The binder covers a mostly helical surface of a helix-turn-helix transcriptional regulator from Pedobacter frigoris. This surface runs from the target's N-terminal helix, across a loop, to a patch of nonpolar and charged side chains on later helices. The starting binder lays two helices along it.

Target sequence: MLNLKLSEIKNLEVFSDGNYIPPDMHVVTNFLELLEVHFRAEHGPEFYSKELKLNLEVLNGLTKCYLSKTVHRLIDERIHQEALKLLKYSTLNIKQISYELGVSDPTWFSRCFRKHEGISPRAFKKALSEKS

Starting binder: SRLREFLERKLEQHQRKYRTARELRRQYRIARAASSDPAAGPFLADTIARLKRIAPTFYRRIKRLRRLLERIELVQPN

This is the structural model for those sequences.
Amino acid sequence: MLNLKLSEIKNLEVFSDGNYIPPDMHVVTNFLELLEVHFRAEHGPEFYSKELKLNLEVLNGLTKCYLSKTVHRLIDERIHQEALKLLKYSTLNIKQISYELGVSDPTWFSRCFRKHEGISPRAFKKALSEKS
Amino acid sequence: SRLREFLERKLEQHQRKYRTARELRRQYRIARAASSDPAAGPFLADTIARLKRIAPTFYRRIKRLRRLLERIELVQPN
């Protein structure tokens, strides 16, 4: 019984010693970690490529390969998901949400939101209250 | 996405390995407590220590993999 399990223990040790994320995927996971810290303040793709010490074209190739989206699209999506969260779960008005997301122009924020959702932030918020 | 699928598979692998390591450690601890063979004592203790040394690596990786999957959801909602 115990002798038969020694190979399992060795296999666990080998598994624990190996790299578990390939190097090119690791670049994309590092991008996601940077994005979470900086998305409110840094909307430009160049900030992220510079922080990762990569040409933006190389970073876009990796994000397209592994996440099917450019860096710009991933940043926009992260900002949009935060906007949805703030509309659903906070008491902030549209101007305050725009400011929280680092967007100085609430009209531009509303236009971008409509591009993602098909309706304005006000219409989205009204639809949430009518469901409840 | 290719990244989400890879990380989901890695998370499952690590969760299985972590459970296996914990179960093996439990079994060796029982065997050590039940053993009357003085030659087995150092071997059983060393084996338990080996299993204990790998557990923090699996725990840290599981925690990071879960966090990465949460971040992917925030840029690729289903």

All structures and binding outcomes here are computer predictions, not measurements.

## Mutant 1

What follows from R2->P, Y28->F and R61->N in the binder? R2 makes a backbone hydrogen bond with target Y66, Y28 bonds to the backbone of target L2, and R61 to that of target F15, S16 and G18.

Prediction: The set is tolerated, and the starting design remains the running best. All these hydrogen bonds disappear, while F28 adds contact with target K5. Gains and losses may be cancelling.

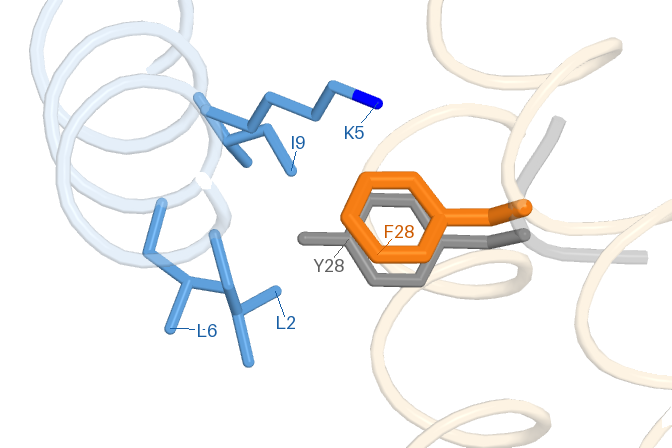
Y28->F beside target L2, K5, L6 and I9, with the old side chain gray, the new one orange and target residues blue. Here and below, any dashes link polar atoms that lie close in one sampled model; a bond that most other predictions lack is treated as absent in the text.

## Mutant 2

Binder Q27 hydrogen-bonds to target K5. What does Q27->E do?

Prediction: The score hardly moves, and the replacement is dropped. Glutamate could pair with lysine, yet E27 finds no lasting partner, suggesting that the original bond matters little.

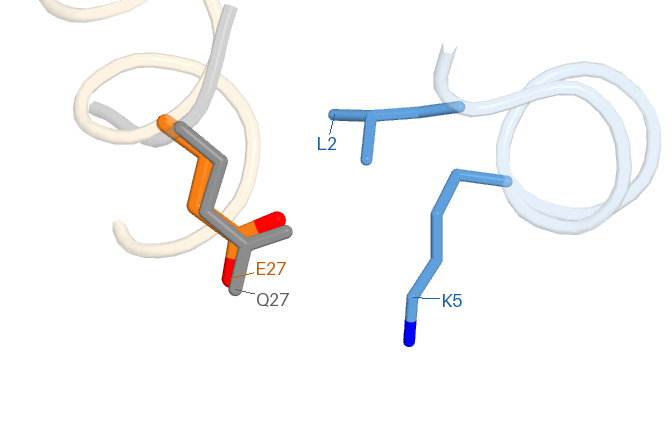
Q27->E near target L2 and K5.

## Mutant 3

How does the binder fare with F6->W, K10->N and P77->K? F6 rests on target P22 and M25, K10 grazes target Y20, and P77 meets target E77 and Q81.

Prediction: It scores level with the running best, which stays. W6 also reaches target I21 and N10 bonds to the backbone of target Y20, but K77 loses target E77. The added contacts bring no net benefit.

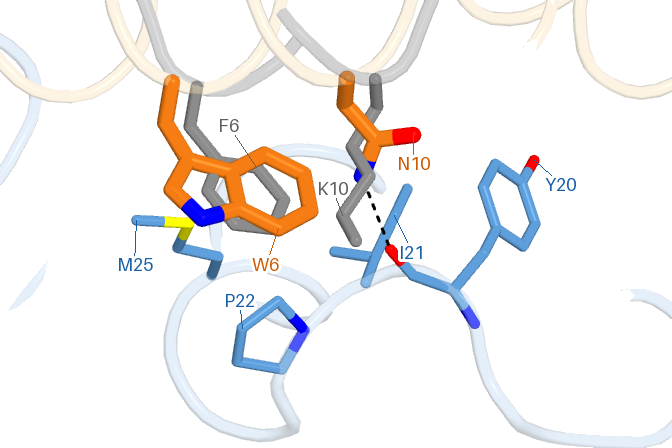
F6->W and K10->N with target Y20, I21, P22 and M25.

## Mutant 4

Binder T20 only brushes target E8 and L12, L44 has no steady partner, and R71 lies against target L32, E33 and E36. What about T20->R, L44->Y and R71->L?

Prediction: This mutant is predicted to bind more tightly and becomes the running best, carrying all three forward. R20 forms a salt bridge with target E8, L71 keeps the arginine's neighbours, and Y44 stays off the target. Elsewhere, binder T57 meets target S16. The new charge pair may help, as may leucine against target L32, but neither is tested alone.

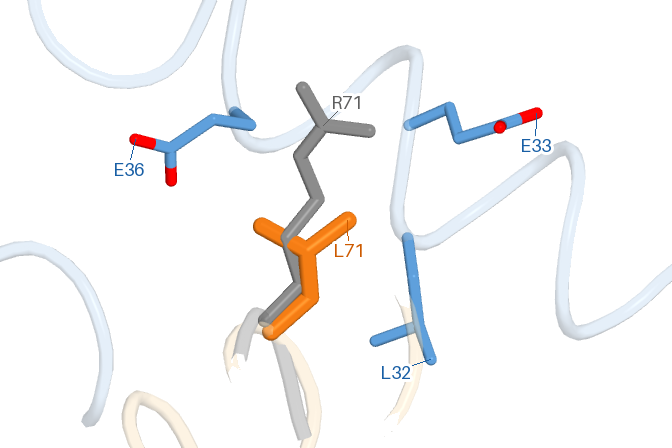
R71->L against target L32, E33 and E36.

## Mutant 5

What comes of L7->F, R61->I and L71->V? Binder L7 touches target I21, R61 bonds to the backbone of target F15, S16 and G18, and L71 covers target L32, E33 and E36.

Prediction: The combination is predicted to be damaging and is discarded. F7 adds target T29, but I61 retains only target Y20, and V71 loses target E33. Binder R2 also loses its bond to target Y66. The cost could come from any of the three.

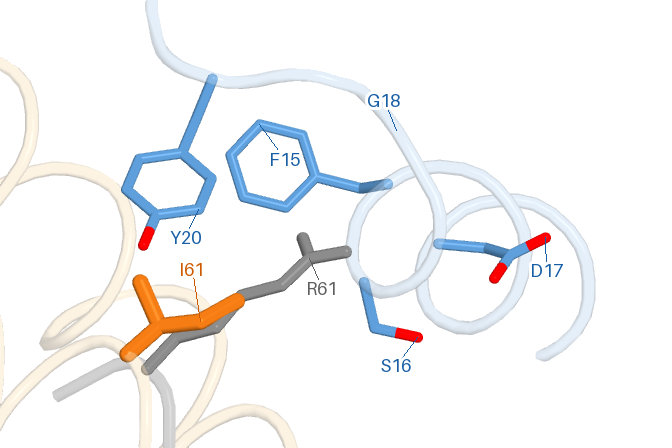
R61->I beside target F15, S16, D17, G18 and Y20.

## Mutant 6

Binder L65 leans on target Y20. Does L65->I make a difference?

Prediction: The predicted effect is neutral, so leucine stays. I65 meets the same ring, probably because it offers similar nonpolar bulk.

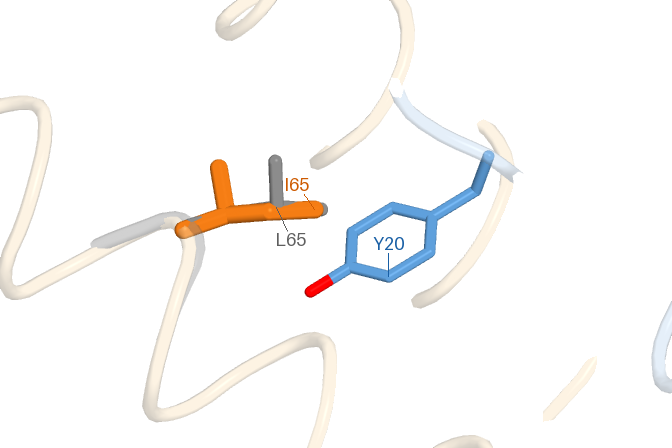
L65->I next to target Y20.

## Mutant 7

Binder Q13 touches target F15, R25 has no regular target contact, and R61 bonds to the backbone of target F15, S16 and G18. What happens with Q13->E, R25->K and R61->E?

Prediction: These replacements are tolerated together but not adopted. E13 keeps target F15, and K25 remains unengaged. E61 trades the backbone bonds for a hydrogen bond to target Y20, which may compensate.

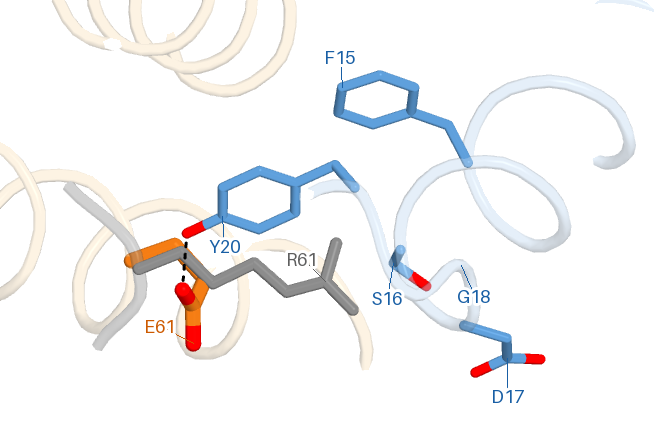
R61->E with target F15, S16, D17, G18 and Y20.

## Mutant 8

What does Y28->F do alone? The binder's tyrosine sits against target L2 and I9 and hydrogen-bonds to the backbone of that leucine.

Prediction: The predicted effect is positive, and F28 joins the running best. The ring loses its hydrogen bond, keeps both neighbours and adds target K5. Binder F43 now reaches target L2, and binder R50 reaches target I9. Removing the hydroxyl probably lets this nonpolar cluster settle more snugly, a benefit that mutant 1 may have masked.

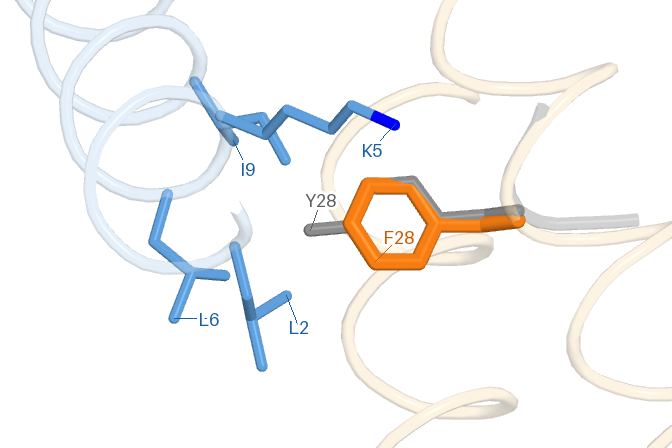
Y28->F among target L2, K5, L6 and I9.

## Mutant 9

Binder L51 also contacts target I9. How does L51->Y compare?

Prediction: It scores below the running best, so leucine is retained. Y51 still touches target I9, but binder F28 no longer does, and binder R61 loses its bond to target F15. The larger ring seems to crowd the cluster.

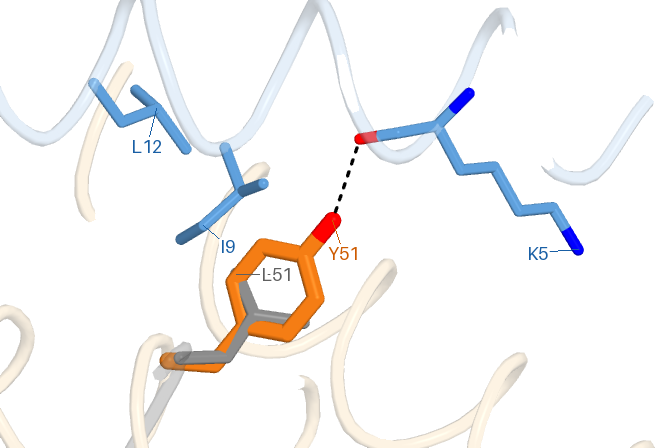
L51->Y near target K5, I9 and L12.

## Mutant 10

Binder Q76, in the C-terminal tail, touches target L67 and hydrogen-bonds to its backbone. What is the effect of Q76->L?

Prediction: Predicted binding is about the same, and glutamine stays. L76 lies against target L67 and K69, so extra packing may offset the missing bond.

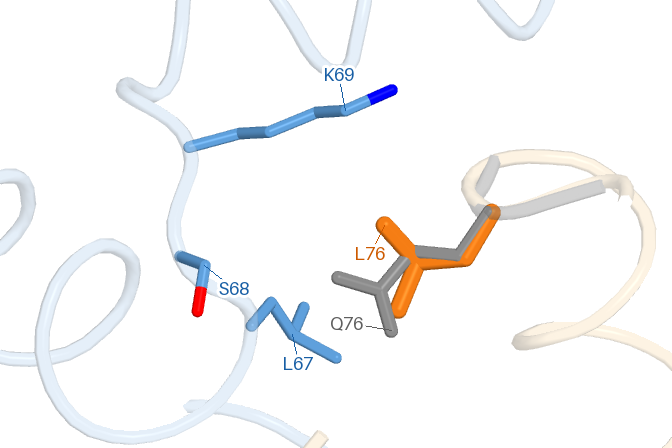
Q76->L beside target L67, S68 and K69.

## Mutant 11

Binder R64 forms a salt bridge with target E33. What changes with R64->K?

Prediction: The replacement is tolerated, without displacing the running best. Lysine makes the same bridge, so either positive side chain appears to serve.

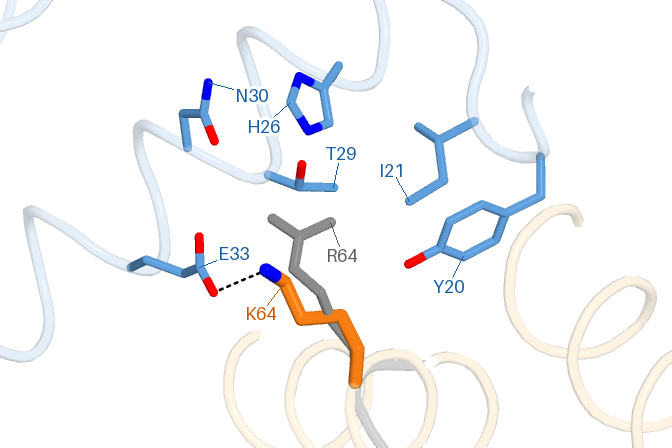
R64->K with target Y20, I21, H26, T29, N30 and E33.

## Mutant 12

How do F43->D, R61->N and Q76->L act together? Binder F43 covers target L2 and L6, R61 bonds to the backbone of target F15, S16 and G18, and Q76 to that of target L67.

Prediction: The mutant is predicted to bind more weakly and is set aside. D43 lets go of the target, N61 keeps only target Y20, and L76 meets target L67 and K69. Swapping a ring for a charge beside two leucines is the likeliest cause, since Q76->L is tolerated alone and R61->N appears in the neutral mutant 1. F43->D is not isolated, however.

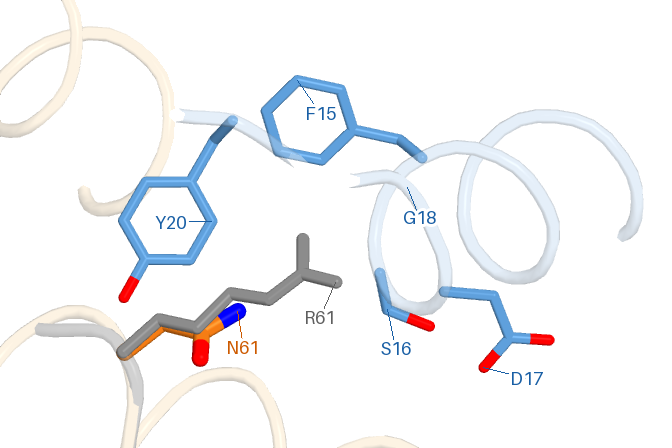
R61->N near target F15, S16, D17, G18 and Y20.

## Mutant 13

Binder Q13 rests against target F15. What does Q13->E do by itself?

Prediction: It scores alongside the running best and is not kept. E13 preserves the contact, which probably depends more on the side chain's shape than on its charge.

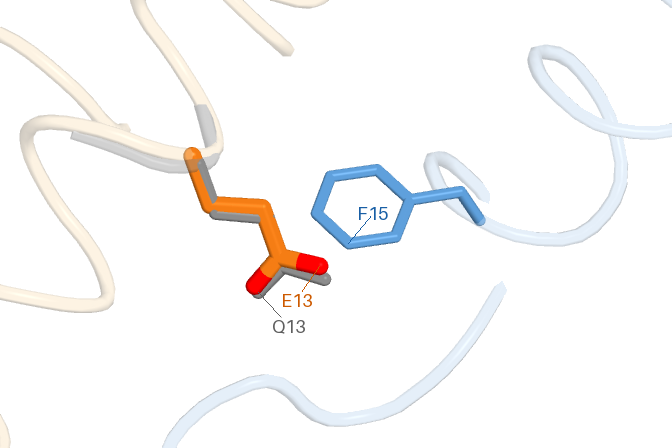
Q13->E against target F15.

## Mutant 14

Binder L68 sits on target T29 and E33. How does L68->Y fare?

Prediction: No clear change is predicted, and leucine remains. Y68 extends to target I21, but binder R64 loses its bridge to target E33 and binder I72 loses target L32. The ring seems to gain at its neighbours' expense.

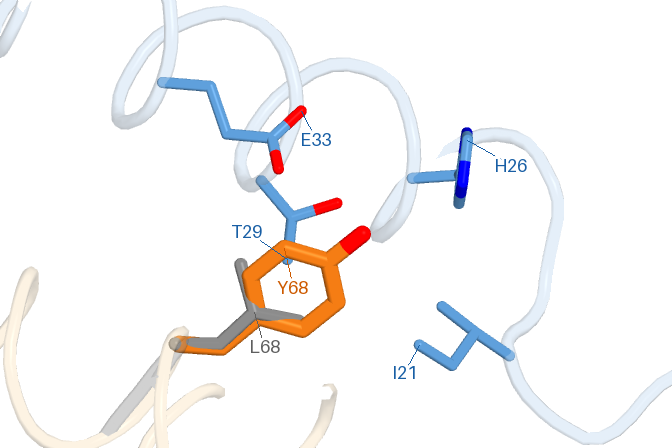
L68->Y among target I21, H26, T29 and E33.

## Mutant 15

Binder T57 touches target S16. What results from T57->A?

Prediction: The predicted effect is negative, so threonine stays. Alanine scarcely reaches the serine, suggesting that this small contact is useful.

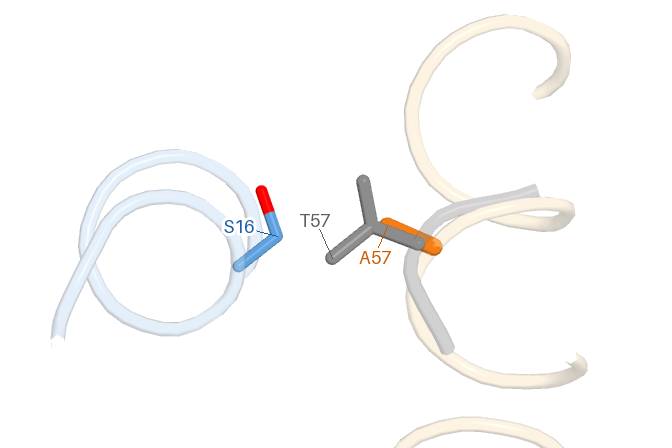
T57->A beside target S16.

## Mutant 16

What does L65->G do, given that the binder's leucine lies against target Y20?

Prediction: This mutant scores below the running best and is dropped. G65 hardly meets the ring, and binder L7 loses target I21. Since isoleucine is tolerated here, missing bulk is a plausible cause, though glycine may also loosen the helix.

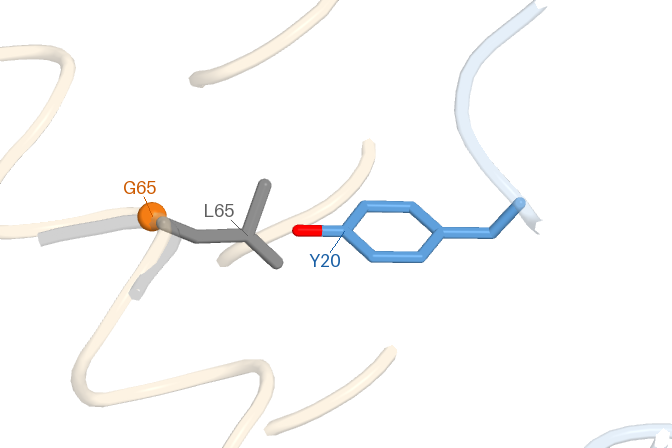
L65->G next to target Y20.

## What the target wants

The best design overall is mutant 8, which carries T20->R, Y28->F, L44->Y and R71->L. It scores above the starting design, and its interface is modelled with confidence.

Final binder: SRLREFLERKLEQHQRKYRRARELRRQFRIARAASSDPAAGPFYADTIARLKRIAPTFYRRIKRLRRLLELIELVQPN

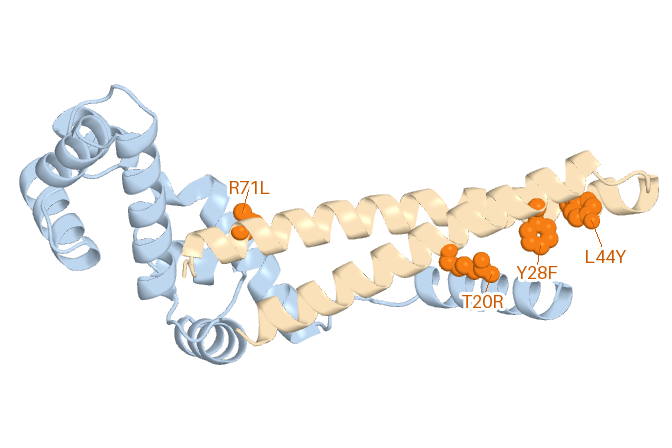
The whole final complex, with the target pale blue, the binder pale orange and side chains that differ from the start as orange spheres.

The predictions favor a snug nonpolar cluster around target L2, L6 and I9, made by binder F28, F43 and L51. Phenylalanine over tyrosine at 28 is the one gain traced to a single replacement. Further along, they favor threonine over alanine at binder 57, against target S16, and leucine or isoleucine at binder 65, against target Y20.

Binder R20, paired with target E8, and binder L71, over target L32, belong to the best design, though they arrive together with Y44 and their separate worth is unknown. Binder L3 touches a broad patch including target M25, V28 and Y66 but is untested.

Several polar positions look flexible: binder 13 and 27 accept glutamate, 64 accepts lysine and 76 accepts leucine. Binder R61 grips the backbone of target F15, S16 and G18, but it changes only alongside other residues and no such mutant improves, so arginine is the cautious choice. The predictions argue against tyrosine at binder 51, alanine at 57, glycine at 65 and, less certainly, aspartate at 43.